# Nanobody mutations at a helical site on a Streptomyces transcriptional regulator

The site on this Streptomyces transcriptional regulator is mostly helical and chemically mixed. Acidic, basic and uncharged polar side chains lie among leucines, alanines and a valine, so a binder must cover nonpolar surface without stranding the polar groups beside it. Structures and changes in binding are all computed, and none has been measured.

Target: MADNWFGYPAQKHRIHLSQAYTLLGDTTSARAEQEAALALTDAPSVMSRALLALDHAQCQHIDKDPQTAADTATTTWHQLPKGYQNGLVRTRAETLRDALTGRPRDQLTEALST

Starting nanobody: QVQLVEYGGGSVQAGGYLRLSCVASGSNPILYIMGWYRQAPGKERELVASITIFGRTNYADSVKGRFTISRDNAKNTVYLQMNSLKPEDTAVYYCAAEDFIIGGKQYWGQGTQVTVSS

Predicted starting complex, target first:
């Protein structure tokens, strides 16, 4: 066994890197990490996939496509079972809502109120 | 649920081109992994091309360099540009979608015929 105790599972690392690059506004690197997380043999949980989709929505906003960002976030929210519509998922969706203006903001505000 | 309708099939000569469209309606398809499959008479249905919600594409070896998949989220449409067509590309082409969040269920269009003659 060639494993070492300093190893870090690549799967969890990719999800953390997606958020980190998203927060830095590096949407190219963030998107690459989102794809890498999707390609892992152990499929991400529903919560992890929702968080990746919300990072994607934030990237769309940073890339100056706020209507697509709102559509992505609203669709993510509506597809989640009610028990998942809380915690970190809600916080990320609200962060995007607060950054949006106009119709995209109104759309996401409405989705989060239901 | 999402409904998928394919457009753009037809008959062309070998070396020609076609562009297929798949228009999604019902649920917003922005979080679906989208793909094109094809089935020739007497053959199994096979993946031709797919595109993730993040934009990464994948192609069957037999079509790499000739076919291009793309998506337009504003129009809820996925395209397959087919260049340098060959008789072995003759098949019914199906649009397919799979939900990225929940997963598991695939949705299918009714298919569009592509015929490439020598």

Numbering is sequential along each chain, not by an antibody scheme. Residues belong to the binder unless identified as the target's. Initially, CDR1 lies against target D71, T72, T75 and T76, CDR2 against target Q34, E35, L38 and H56, and CDR3 against target L38, R49 and Q79. Each variant is built on, and compared with, the running best.

## 1. I30P/F100K

The I30P/F100K variant is predicted to bind far more weakly than the starting design. No reliable complex emerges. Previously, I30 in CDR1 rested on target D71, T72 and T75, and F100 in CDR3 on target L38 and R49. Proline constrains the backbone and lysine brings positive charge toward an arginine, so either could be responsible.

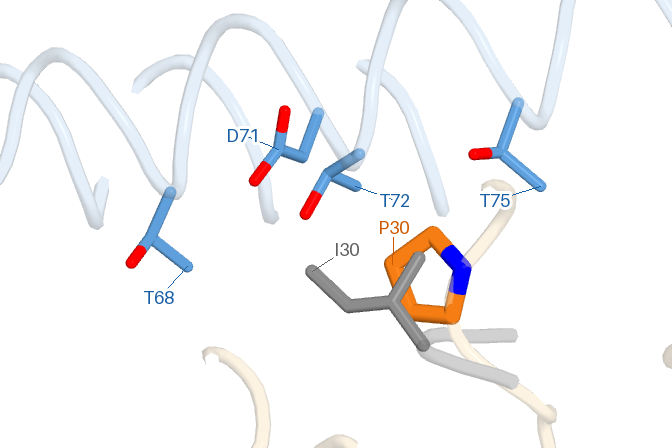
I30P near target D71, T72 and T75, with the variant laid onto the earlier pose (old side chain gray, new orange, target residues blue). Throughout, dashed lines are the polar contacts of just the one model drawn; only those that persist from model to model count as bonds in the text.

## 2. G103P

In the G103P variant, predicted recognition of the target is improved over the running best. The CDR3 glycine had no persistent contact, whereas proline lies against target R49, and I102 gains target V46. Added packing and a stiffer loop plausibly outweigh the lost hydrogen bonds from D99 to target Q79 and from the I101 backbone to target R49. G103P is carried forward.

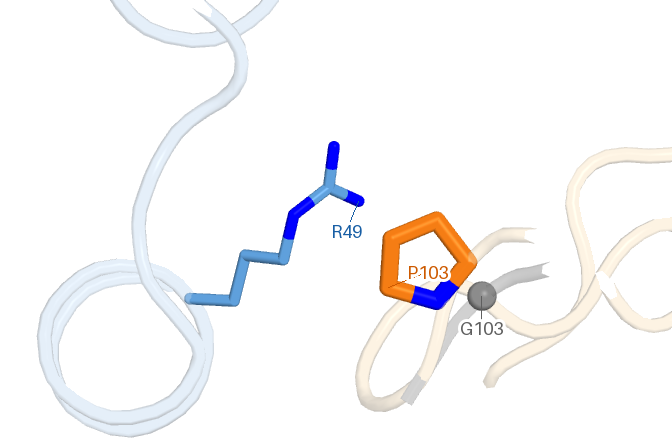
G103P beside target R49.

## 3. F100Y

F100Y is a predicted upgrade to binding. The ring gives up target L52 but keeps target L38 and R49, and its own backbone stays bonded to that arginine. The added hydroxyl probably helps, since the side chain now hydrogen-bonds to the target R49 backbone. Elsewhere, F54 gains target L38, the G55 backbone bonds to target E35, and I102 reaches target P81. F100Y is retained.

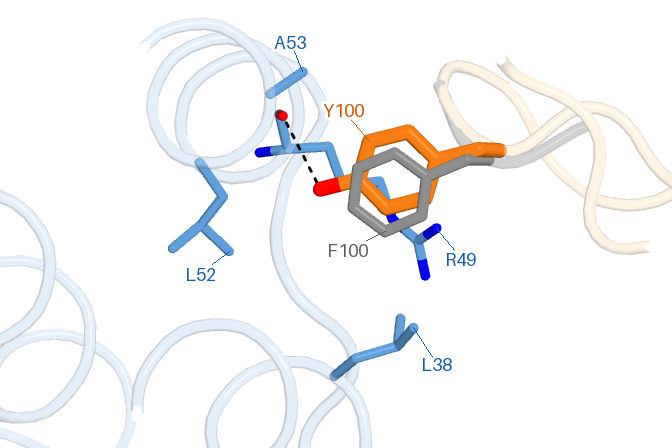
F100Y among target L38, R49, L52 and A53.

## 4. I101V

Following I101V, the modelled complex shows severely impaired binding. Isoleucine at this CDR3 position sat against target R49 and Q79, while valine only grazes these and target V46 and L80. A side chain one carbon shorter apparently cannot fill the space.

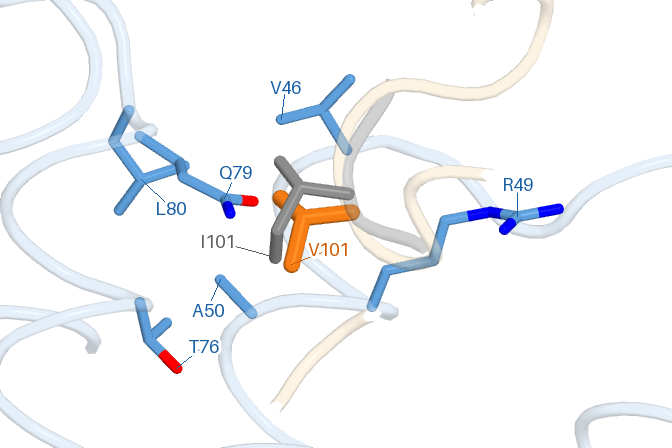
I101V near target V46, R49, Q79 and L80.

## 5. N28S/Y100I

Taken as a pair, N28S/Y100I appears binding-neutral in the prediction and is not adopted. Position 28 in CDR1 is marginal before and after. I100 keeps the backbone bond to target R49 but loses the ring's packing and side-chain hydrogen bond, and CDR2 also sheds contacts. New contacts from L31 to target A53, and from Y32 and D99 to target Q79, may compensate.

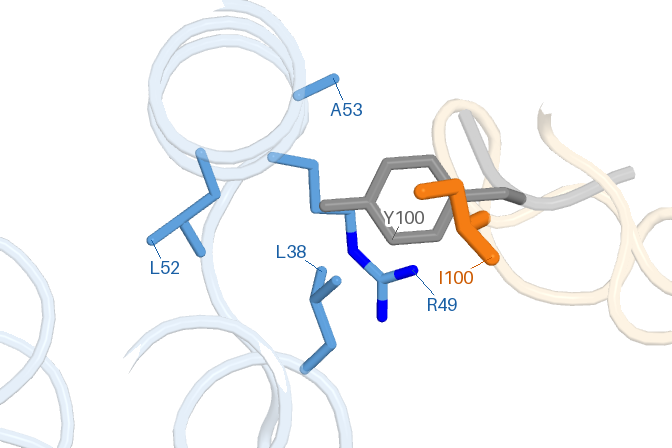
Y100I near target L38, R49, L52 and A53.

## 6. L31F/G55L

What L31F/G55L does to predicted binding is essentially nothing, and the running best stands. Position 31 in CDR1 leaves target T75 and T76, and position 55 in CDR2 loses its backbone bond to target E35. The binder repositions, losing the T52 hydrogen bond to target E35 but gaining, among other contacts, an R56 salt bridge to it. These exchanges seem to cancel.

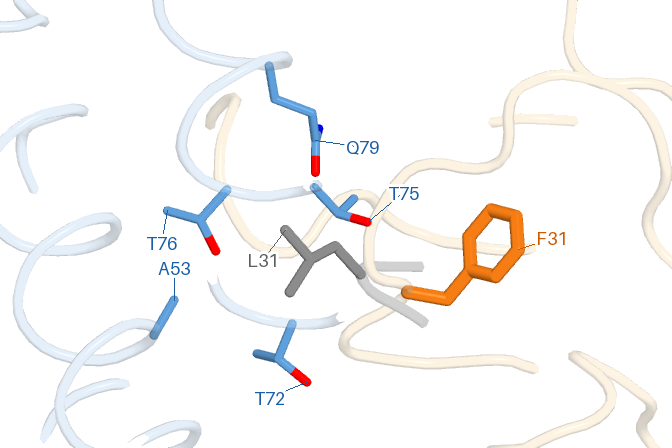
L31F near target T72, T75, T76 and Q79.

## 7. L31S/F54H

In the L31S/F54H variant, computed recognition is far poorer than in the running best. No dependable binding mode is found. L31 covered target T75 and T76, and F54 in CDR2 spanned target Q34, E35, L38, L52 and H56. Both replacements are more polar and probably cover these surfaces less well, but their effects cannot be separated.

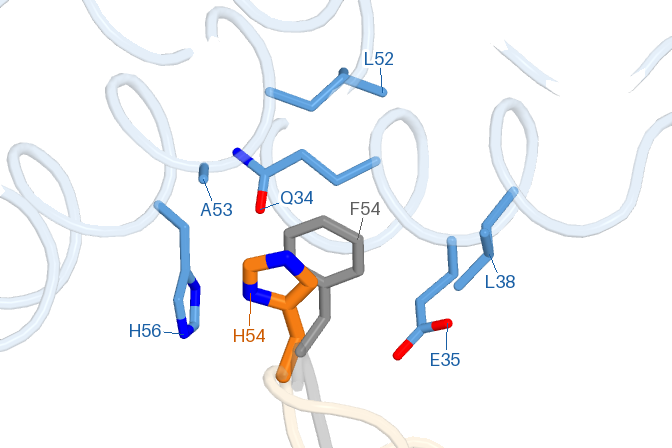
F54H near target Q34, E35, L38, L52 and H56, with the variant laid onto the earlier pose.

## 8. N28E/I101M

N28E/I101M is a major downgrade to predicted binding. The model cannot place the binder with confidence. Glutamate adds negative charge near target D71, which N28 only brushed, and flexible methionine replaces the branched side chain against target R49 and Q79. Either might be costly.

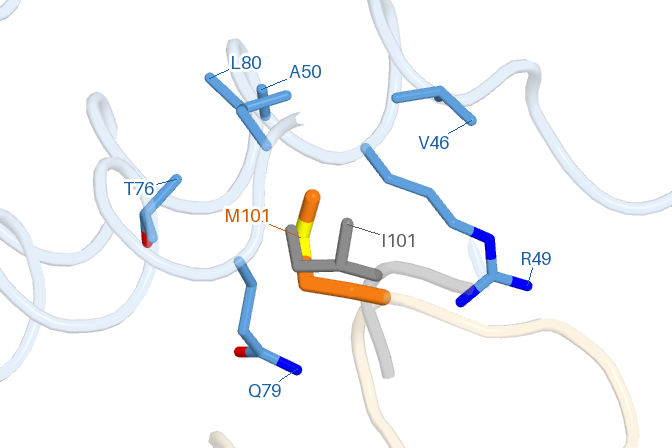
I101M near target V46, R49, Q79 and L80.

## 9. I30V

Following I30V, the complex shows impaired binding in the model. Valine still meets target T72 and T75 but no longer reaches target D71, and I102 loses target P81. Isoleucine's extra carbon seems to supply useful coverage even against polar residues.

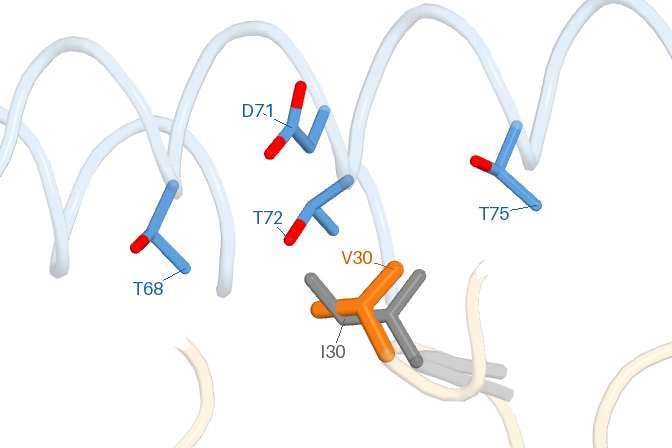
I30V beside target D71, T72 and T75.

## 10. R56G/I101L

Together, R56G and I101L appear to favor predicted binding. Glycine in CDR2 gives up arginine's packing against target E35 but keeps the backbone bond, while G55 loses its bond to that residue. Leucine retains target R49 and Q79 and adds target A50 and L80. Branching farther from the backbone may fit this patch better, although neither mutation is tested alone. Both are carried forward.

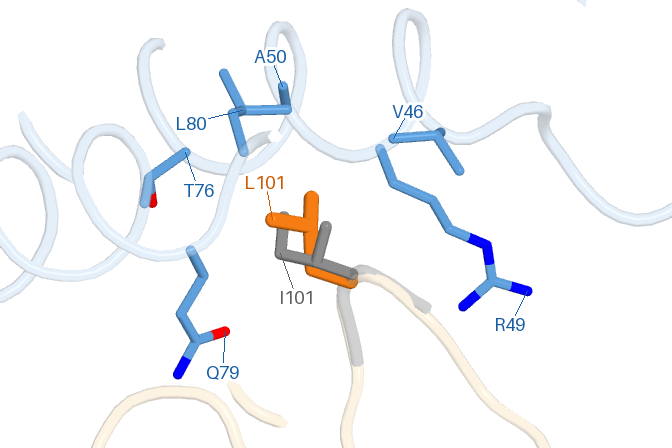
I101L among target R49, A50, Q79 and L80.

## 11. I53T/Y100W

The I53T/Y100W variant is expected to reduce binding sharply. Tryptophan keeps tyrosine's contacts and extends to target L52, A53 and H56, but position 53 in CDR2 loses its backbone bond to target H56. The binder settles differently, with I30 leaving target D71 and L31 leaving target T75 and T76. Whichever mutation drives this, broader contact at one position does not appear to repay the losses.

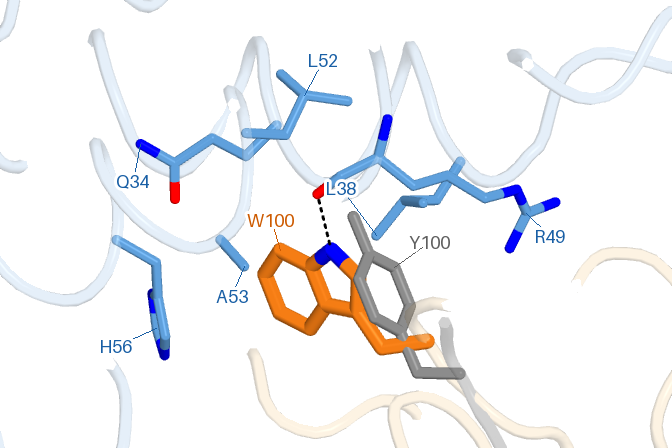
Y100W among target L38, R49, L52, A53 and H56.

## 12. T52Y/L101N

With T52Y/L101N, predicted recognition falls far below that of the running best. No credible complex forms. T52 in CDR2 hydrogen-bonded to target E35 and touched target L38, in a space that tyrosine may overfill. Asparagine puts an amide where leucine met target A50 and L80. Either change could explain the result.

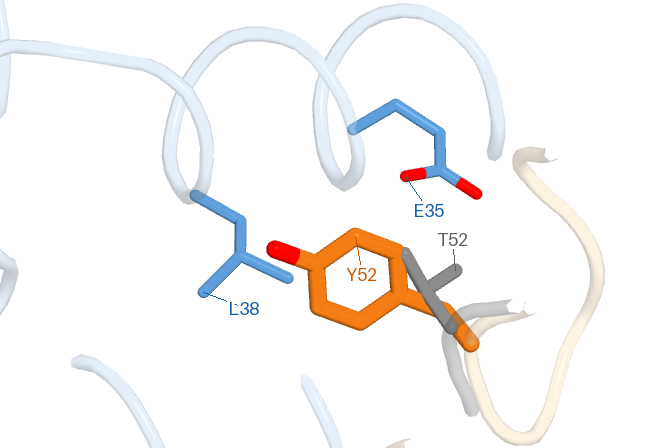
T52Y near target E35 and L38, with the variant laid onto the earlier pose.

## 13. P29I/D99N

P29I/D99N amounts to an upgrade in computed binding. Position 29 in CDR1 makes no lasting contact with either side chain. In CDR3, D99 only skimmed target Q79, whereas N99 hydrogen-bonds to it. An amide that both donates and accepts may suit glutamine, but removing proline could also help by freeing CDR1. Both mutations are kept.

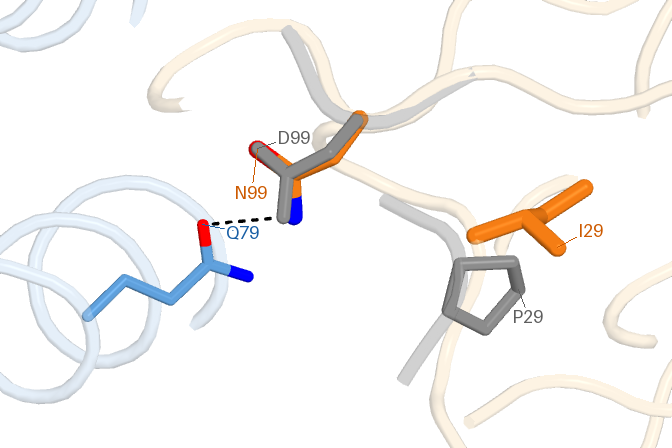
D99N and P29I, shown with target Q79.

## 14. L31Y/I53T

Following L31Y/I53T, modelled binding is greatly impaired. Tyrosine trades target T76 for Q79, and position 53 again loses its bond to target H56. In the altered orientation, I30 leaves target D71 and T72, and N28 loses a hydrogen bond that it makes to target T75 in the running best. A new salt bridge from E98 to target R49 does not appear to compensate. Both I53T variants fare badly, though neither isolates that mutation.

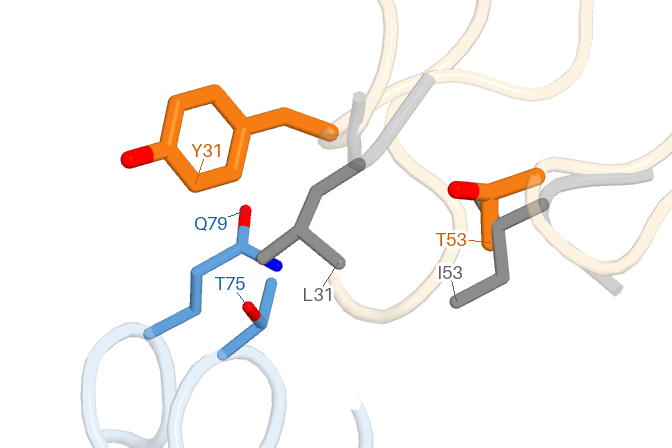
L31Y and I53T with target T75 and Q79, the earlier binder laid onto the new pose.

## 15. L31Q

Taken on its own, L31Q appears to disfavor binding in the prediction. Glutamine keeps leucine's contacts, reaches target Q79, and hydrogen-bonds to target T75, T76 and the T72 backbone, while N28 loses its bond to target T75. The new bonds may not repay the cost of stripping water from the amide.

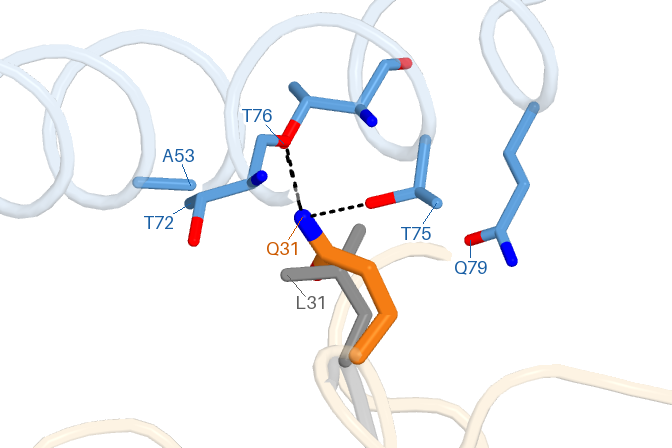
L31Q among target T72, T75, T76 and Q79.

## 16. N99Q

N99Q does essentially nothing to predicted binding and is not adopted. The longer amide loses the hydrogen bond to target Q79 and only brushes it. That bond therefore seems dispensable, which weakens it as an explanation for the gain with P29I/D99N.

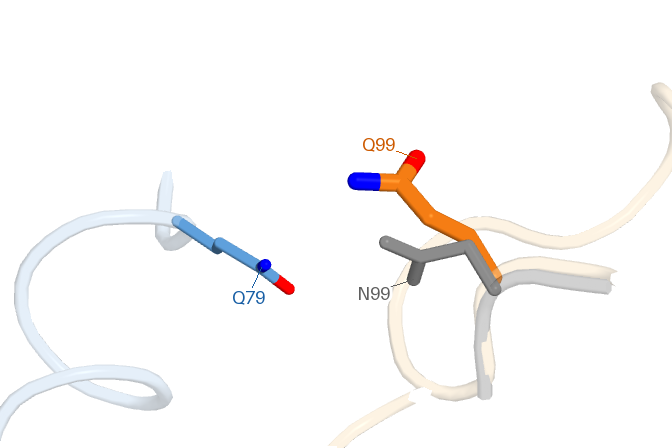
N99Q beside target Q79.

## 17. L31F/L101A

In the L31F/L101A variant, predicted recognition is much poorer than in the running best. No trustworthy arrangement is obtained. L31 lay against target T75 and T76, and L101 against target V46, R49, A50, Q79 and L80. Because L31F was tolerated alongside G55L and shortening position 101 was harmful before, alanine is the likelier cause.

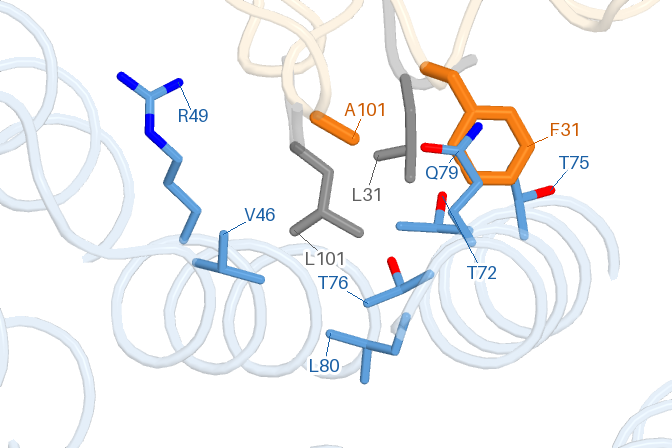
L101A and L31F near target V46, R49, T75, T76, Q79 and L80, with the variant laid onto the earlier pose.

## The final design

The overall best is variant 13, carrying P29I/R56G/D99N/F100Y/I101L/G103P. It is predicted to bind far better than the starting design, with a confidently modelled interface.

Final nanobody: QVQLVEYGGGSVQAGGYLRLSCVASGSNIILYIMGWYRQAPGKERELVASITIFGGTNYADSVKGRFTISRDNAKNTVYLQMNSLKPEDTAVYYCAAENYLIPGKQYWGQGTQVTVSS

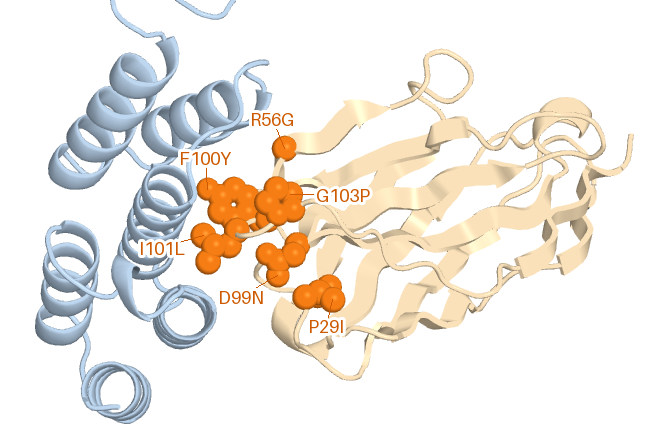
The final complex, with the target pale blue, the binder pale orange and side chains that differ from the start as orange spheres.

## What the predictions favor at this site

In CDR3, the predictions favor proline at 103 and tyrosine at 100 against target R49, with a large, branched aliphatic residue at 101. Leucine there covers target V46, R49, A50, Q79 and L80. Isoleucine at 100 is tolerated alongside N28S, and position 99 accepts either amide.

In CDR1, they favor isoleucine at 30 and leucine at 31 along target D71 to T76. In CDR2, they favor keeping T52 bonded to target E35, the I53 backbone bonded to target H56, and F54 spread between them, although this evidence comes from paired mutations. Position 56 can bond through its backbone without a side chain.

The clearest changes to avoid are shortening residues 30 or 101 and replacing L31 with glutamine. Extra hydrogen bonds or a bigger ring do not guarantee stronger predicted binding, particularly when contacts elsewhere are lost.